The binder covered a patch made mostly of loops, with some strand and helix, where a tryptophan and a few other nonpolar side chains lay among arginines and glutamates. That surface belonged to a bacterial DUF3565 domain-containing protein.

Target sequence: MPASTQPGKPQPIHGFHQDEHGDWVAELACGHGQHVRHRPPWELRPWVSTEEGRHAQLGLILYCVRCLEPEDSPSTK

Starting minibinder, 81 residues: SPSEKLFAKMDVFDYYIEKAKRLRRLVKKDPSKKNIRKLEEARRTAEIMAMDIRMDIHKYVPESQKEDPLNYVNGLLDLIQ

Predicted starting complex, target first:
């Protein structure tokens, strides 16, 4: 398998926020954000739409691809 | 599950598409070799991810539901060319 198919570095979810477009972003322990969108009909995450659903995901692991990227452009700002 | 993995790949794909869009704007302002190389790398990463995502769609998504996600992926690739 090519290296580009690696799942990322495992990071627990510490919180959530919405970006400037209203899309949900999971705040990971590494300091990176990772989108967790709900976009029917093909991307279905109904849990992200409620506070209760988001709260239930705290502490669960997402695989952060940004942790695998070389540090360069200031996208982290 | 295969559905959750596909959704994660789609969100990461969106990130690389947005990165390519930002780099295209940067190259317009500053067409240095470094910036052009960064743009080409972002395009290649998006292309590789799109191929992987299309394979997953063909493998795991029922035939009646394949059109929308395939059109979405191919449409985003066109935007960054």
């Amino acid at each position: 398998m090519p290296a580009s198919t690696q799942p990322g570095k495992p990071q627990p979810i510490h919180g959530f926020h919405q970006d400037e477009h209203g899309d949900w972003v999971a705040e990971l322990a590494c300091g990176h954000g990772q989108h967790v969108r709900h976009r029917p009909p093909w991307e279905l995450r109904p849990w992200v739409s409620t506070e209760e659903g988001r709260h239930a995901q705290l502490g669960l692991i997402l695989y952060c691809v940004r942790c695998l990227e070389p540090e360069d452009s200031p996208s982290t700002k | 599950s295969p559905s959750e993995k596909l959704f994660a790949k789609m969100d990461v794909f969106d990130y690389y598409i947005e990165k390519a869009k930002r780099l295209r704007r940067l190259v317009k302002k500053d067409p240095s070799k470094k910036n052009i190389r960064k743009l080409e790398e972002a395009r290649r990463t998006a292309e590789i991810m799109a191929m992987d995502i299309r394979m997953d769609i063909h493998k795991y998504v029922p035939e009646s539901q394949k059109e929308d996600p395939l059109n979405y992926v191919n449409g985003l690739l066109d935007l960054i060319q």

All structures and outcomes here were predicted, with no affinity measurements behind them.

In the starting model, the binder's first helix made most of the contacts. Its Phe7 lay against the target loop from Trp42 to Arg45, its Asp11 and Asp14 paired with target arginines, and its Tyr15 reached target Arg66 and Glu69. Binder Met10 joined Pro69 and Tyr72, from the third helix, around target Trp42. Each candidate was built on the best design so far, the template, and compared with it.

The first candidate combined M10K and D11E and was expected to reduce affinity. Binder Met10 had rested on target Trp42, while binder Asp11 formed salt bridges with target Arg37, Arg39 and Arg45. The variant could not be placed reliably. A charged lysine may have been a poor substitute for a nonpolar contact, but the swaps were not tested separately. The starting design remained the template.

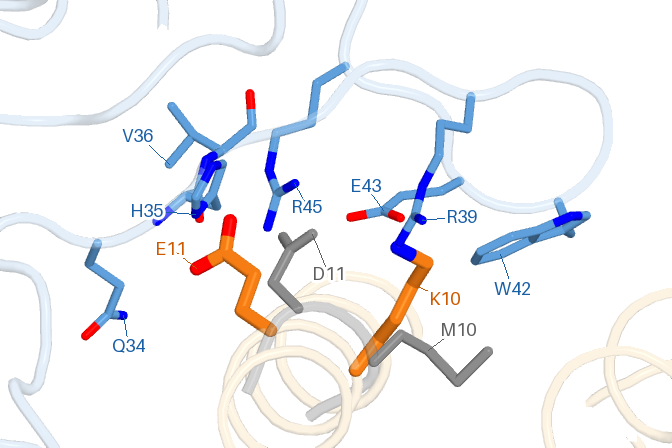
M10K and D11E laid onto the earlier pose near target Arg39, Trp42 and Arg45, with old side chains gray, new ones orange and target residues blue. Each close-up shows one of several predicted models, with close polar atoms joined by dashes; some don't hold up in repeat predictions, and the text doesn't count them.

L6M with D30A was expected to enhance affinity. Binder position 6 sat in the first helix and position 30 in a loop, and neither kept a consistent contact with the target before or after, so the contacts did not explain the gain. Both swaps entered the template.

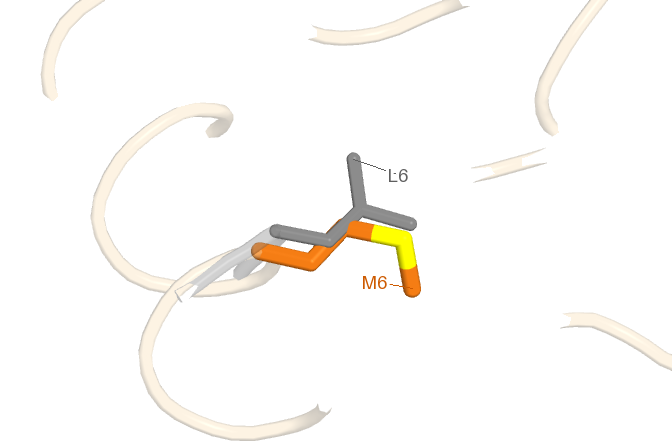
L6M, with no target residue near enough to draw.

Next came K38R and D68E, a pair predicted to enhance affinity. In the binder's second helix, Arg38 formed a salt bridge with target Asp72, where the lysine had lacked a steady partner. In its third helix, Glu68 grazed target Pro41 and Trp42, much as the aspartate had grazed Trp42. Arginine's broad charged group may have reached the carboxylate more easily, though either swap could have contributed. Both were kept.

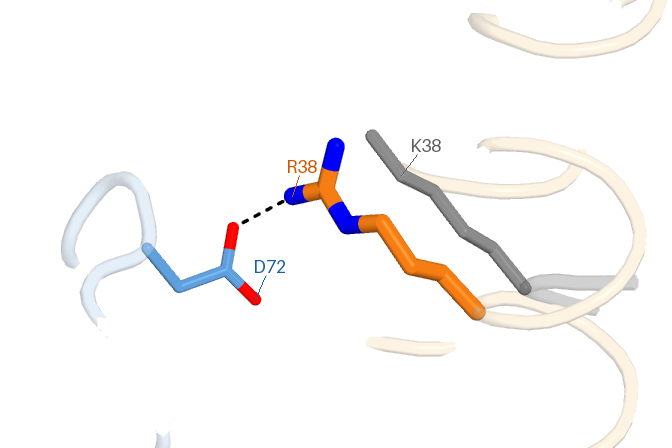
K38R with target Asp72.

For K5M plus P69L, the prediction was a large reduction in affinity. Binder Lys5, in the first helix, had no lasting target contact, whereas binder Pro69 had lain against target Trp42. No dependable binding mode emerged. Proline rings often stack well on tryptophan, which made P69L the likelier cause, and the pair was dropped.

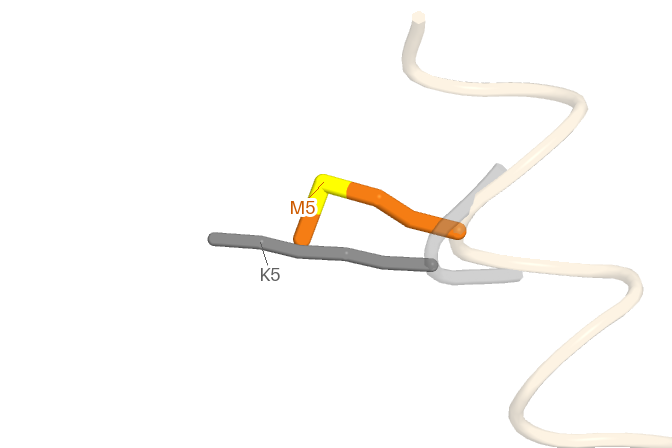
K5M laid onto the earlier pose, with no target residue within drawing range.

M10Q and R22K, both in the first helix, were expected to reduce affinity sharply. Binder Arg22 had no regular partner at this stage, but binder Met10 had touched target Trp42, and the new complex was too uncertain to interpret. Like lysine before it, glutamine may have been too polar for position 10. Neither swap was retained.

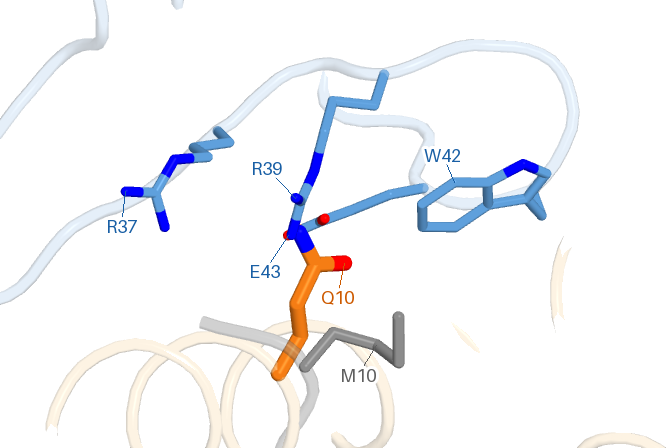
M10Q overlaid on the earlier pose beside target Arg37, Arg39, Trp42 and Glu43.

A candidate carrying M10I, Y15S and P69I was predicted to reduce affinity greatly. Binder Met10 and Pro69 had flanked target Trp42, and binder Tyr15 had leaned on target Arg66 and Glu69, hydrogen bonding to the latter. Serine probably could not span that distance, and branched isoleucines may have fitted the tryptophan differently. With no trustworthy pose, those effects could not be separated. The template stayed as it was.

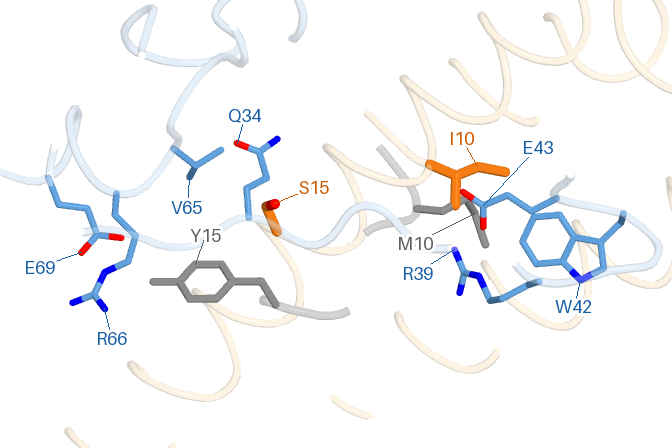
Y15S and M10I with target Trp42, Glu43, Arg66 and Glu69.

Pairing E4A with E68D was expected to reduce affinity substantially. In the template, Glu4 near the start of the binder's first helix formed a salt bridge with target Arg45, while binder Glu68 only brushed target Pro41 and Trp42. The variant's position was unresolved. Since E68D merely restored the starting residue, suspicion fell on the lost charge at position 4, without proof. Both swaps were discarded.

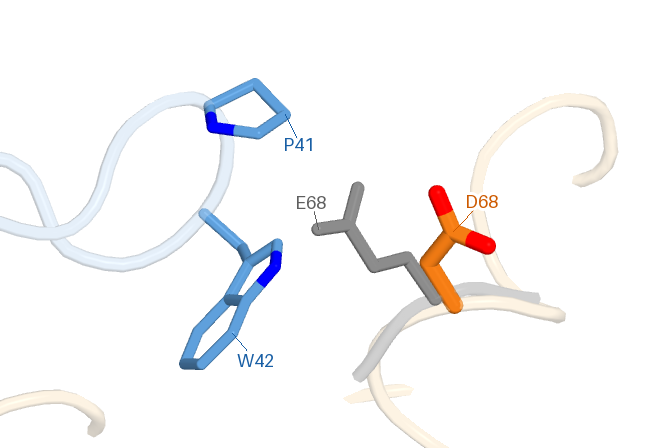
E68D laid onto the earlier pose next to target Pro41 and Trp42.

With Y15L and K19G, predicted affinity was much reduced. Binder Lys19 had formed salt bridges with target Glu69 and Asp72, one helical turn from the binder's Tyr15. These swaps removed both that charge and the tyrosine's hydrogen-bonding group, and glycine may also have loosened the helix. The candidate had no convincing placement and was set aside.

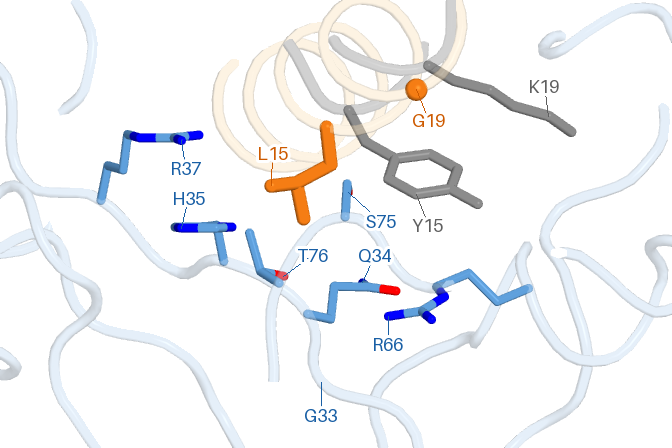
Y15L and K19G overlaid on the earlier pose near target Gln34, His35, Arg66 and Thr76.

E4P together with Q65S was expected to reduce affinity by a wide margin. Binder Gln65, in a loop, had only skimmed target Pro41. Proline at binder position 4 could not replace the salt bridge to target Arg45 and might have altered the start of the helix, but no reliable structure was available to show it. The template was unchanged.

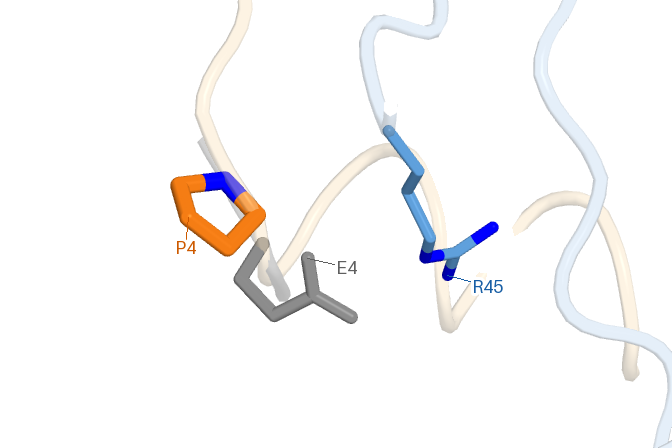
E4P laid onto the earlier pose beside target Arg45.

The swaps D11Y and K19N were predicted to reduce affinity heavily. Binder Asp11 had sat against target His35 and Arg37 and paired with the arginine cluster, while binder Lys19 had paired with target Glu69 and Asp72. Neutralizing both, and adding a bulky ring, plausibly spoiled the match along the first helix. The new contacts were uncertain, and neither swap went forward.

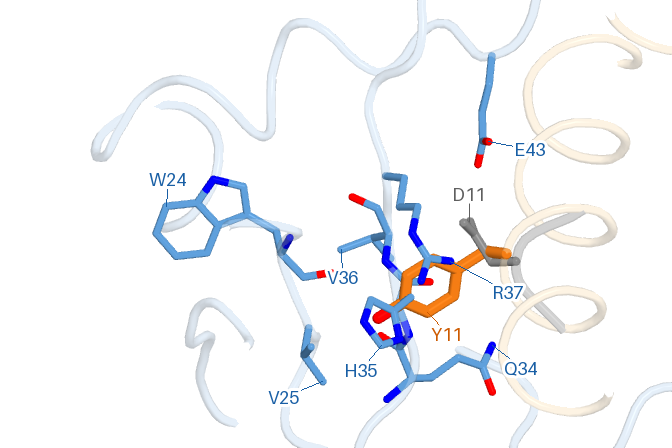
D11Y overlaid on the earlier pose among target Trp24, His35, Arg37 and Glu43.

Replacing two tyrosines, through Y15I and Y72V, was expected to reduce affinity severely. Binder Tyr72 had hydrogen bonded to target Arg39 and rested on Trp42, while binder Tyr15 had engaged target Arg66 and Glu69. The model offered no firm arrangement afterward. Short branched side chains probably lacked the reach and flat faces of the rings, and the template kept its tyrosines.

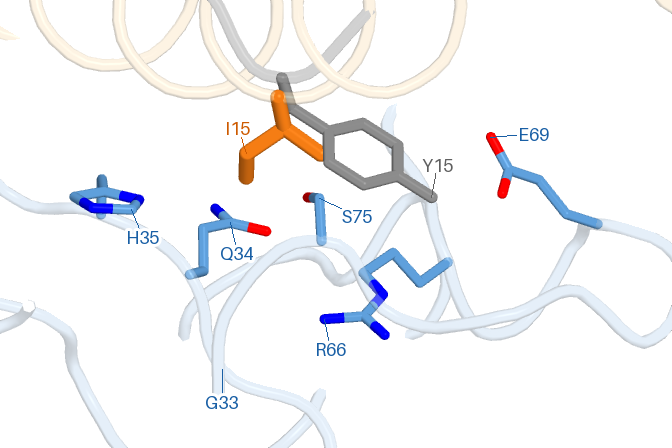
Y15I laid onto the earlier pose near target Gln34, His35, Arg66 and Glu69.

V12I, Y15H and K19M came as a set and were predicted to reduce affinity. The binder shifted, and its residue 12 traded target Val65 for Pro7. Binder His15 left the tyrosine's partners for target Gln34 and Val65, with hydrogen bonds to target His35, including its backbone. Binder Met19 touched target Glu69 but could not pair with its charge.

Elsewhere, binder Arg22 gained a salt bridge to target Glu69, while those from binder Glu4 to target Arg45 and binder Asp11 to target Arg39 disappeared. The new contacts apparently did not repay the losses, so the template stood.

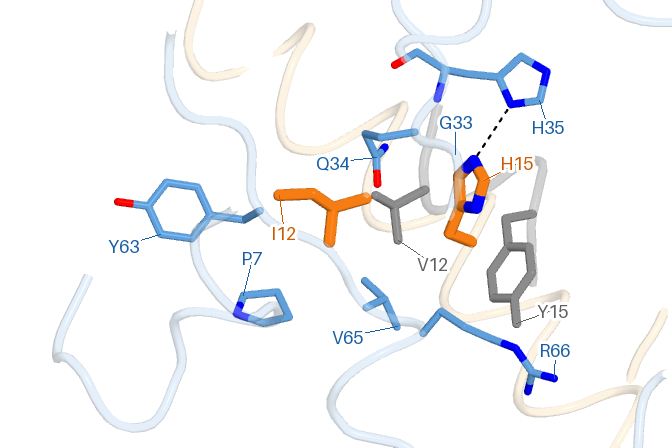
Y15H and V12I with target Pro7, Gln34, His35 and Val65.

E4S alongside D14L was expected to reduce affinity markedly. Binder Asp14 had formed salt bridges with target Arg37 and Arg39, and binder Glu4 with target Arg45. Removing both acids presumably left this positive region poorly matched, although the variant gave no interpretable complex. It was not adopted.

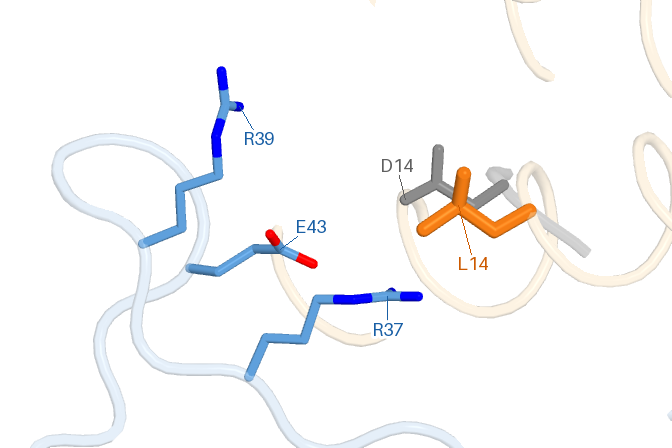
D14L with target Arg37, Arg39 and Glu43.

F7S with Y72N brought a steep reduction in predicted affinity. Binder Phe7 had covered target Glu43, Leu44 and Arg45, and binder Tyr72 had met target Arg39 and Trp42. The variant found no secure placement, perhaps because small polar side chains buried too little of that loop. The template carried on unaltered.

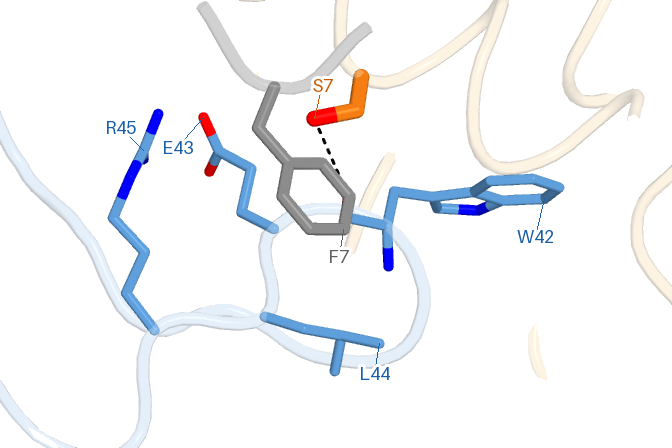
F7S beside target Trp42, Glu43, Leu44 and Arg45.

At the same positions, F7M and Y72F were expected to enhance affinity. Binder Met7 kept the contacts with target Glu43, Leu44 and Arg45. Binder Phe72 gave up the hydrogen bond but lay against target Arg37, Arg39 and Trp42. The pose shifted, bringing binder Met6 onto target Trp42 and binder Met10 onto target Glu43.

There were apparent costs: binder Glu4 lost its salt bridge, binder Asp11 left target His35 and Arg37, and binder Arg22 approached the similarly charged target Arg66. Better nonpolar packing around the loop may have outweighed them, which also suggested that the Glu4 bridge was dispensable in this pose. This candidate became the template.

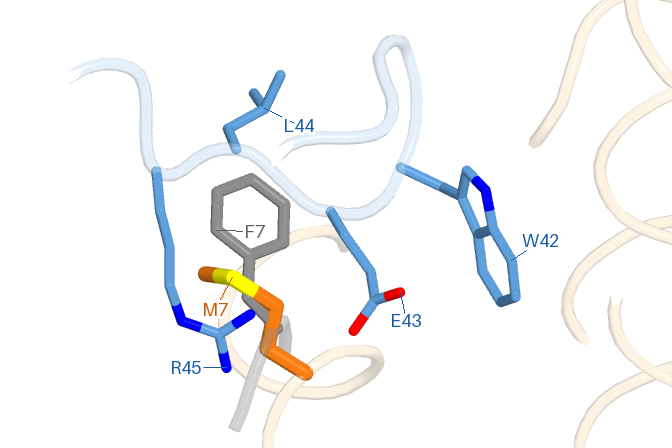
F7M beside target Trp42, Glu43, Leu44 and Arg45.

M7L combined with P69I was predicted to reduce affinity. Binder Leu7 retained target Leu44 and Arg45 but lost Glu43, while binder Ile69 still touched target Trp42. As the binder moved, its Tyr16 reached target Glu69 and its Glu18 reached target His35 and Arg37. However, binder Met6 left target Trp42, and binder Arg22 lost its packing on target Arg66 and its salt bridge to Glu69. The branched replacements may have seated the loop less well, and neither was kept.

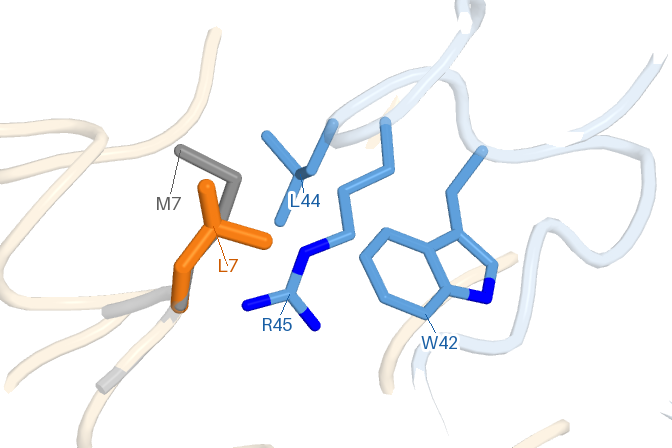
M7L near target Trp42, Leu44 and Arg45, with the old binder laid onto the new pose.

K5M, D11E and Q65V together were expected to enhance affinity. Binder position 5 still had no steady partner. Binder Asp11's salt bridge to target Arg45 gave way to faint contact between Glu11 and target Gln34 and Tyr63, and binder Val65 touched target Pro41 more lightly than the glutamine had. These contacts did not account for the gain. All three swaps joined the template, although K5M and D11E had each appeared in a rejected pair, a reminder that a combination's result need not apply to each member.

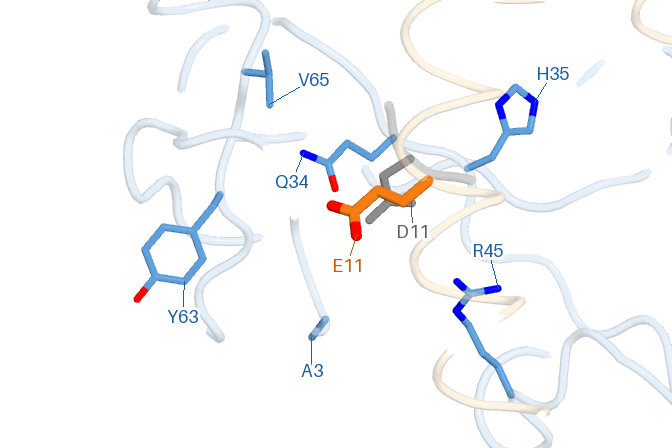
D11E with target Gln34, His35, Arg45 and Tyr63.

K19V and K34D were predicted to reduce affinity strongly. Binder position 19 grazed target Glu69 both before and after, and position 34, in the binder's second helix, lost a glancing contact with target Thr76. Binder Glu11 gained a salt bridge to target Arg45, while binder Arg22 stopped packing against target Arg66. Such small changes did not readily explain so large a drop, though the more negative overall charge may have mattered. Both swaps were rejected.

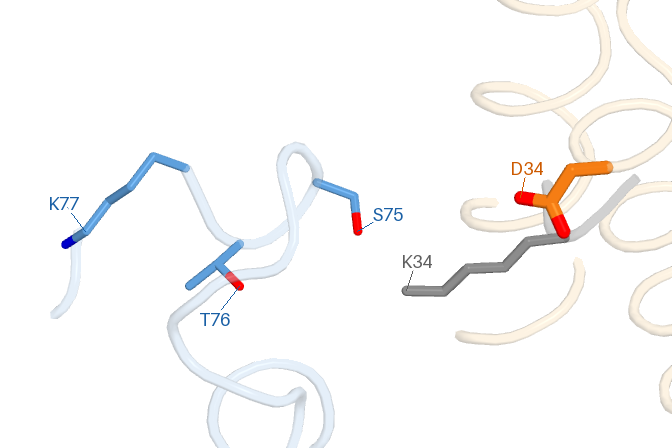
K34D with target Ser75, Thr76 and Lys77.

The best design overall therefore carried K5M, L6M, F7M, D11E, D30A, K38R, Q65V, D68E and Y72F. Together these were expected to enhance affinity greatly over the start, and the interface was modelled with confidence.

Final sequence: SPSEMMMAKMEVFDYYIEKAKRLRRLVKKAPSKKNIRRLEEARRTAEIMAMDIRMDIHKYVPESVKEEPLNFVNGLLDLIQ

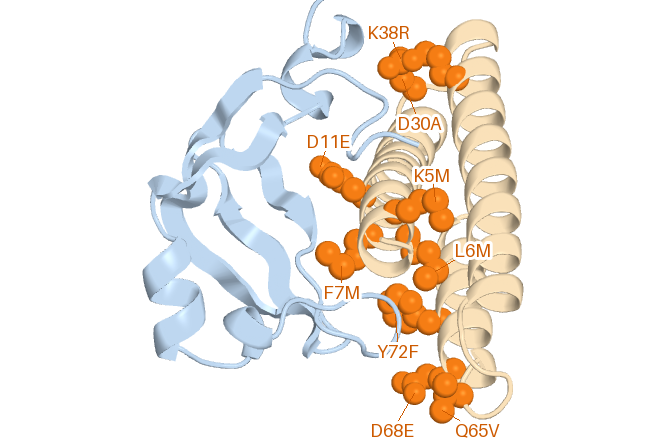
The whole final complex, with the target pale blue, the binder pale orange and side chains that differ from the start as orange spheres.

For this target, the predictions favored nonpolar packing around the loop from Pro41 to Arg45. Binder Met6, Pro69 and Phe72 surrounded target Trp42, whose backbone hydrogen bonded to binder Ser3, while binder Met7, Met10 and Val61 covered the neighboring residues. The preferred set had flexible methionines at binder positions 6, 7 and 10, proline at 69 and an aromatic ring at 72, where a hydroxyl was not required. Beside that patch, the models favored an acid at binder position 14 facing target Arg37, tyrosine at 15 against target Val65, Arg66 and Glu69, and arginine at 22 paired with target Glu69.

The predictions disfavored candidates with polar replacements at binder positions 7 or 10, small side chains at 72, or substitutes for binder Tyr15 or Pro69. They also went against every candidate that removed the charge at binder positions 4, 11, 14 or 19, even though some of those residues ended without a firm contact. Because every swap came with at least one other, these preferences were better supported as combinations than as rules for single residues.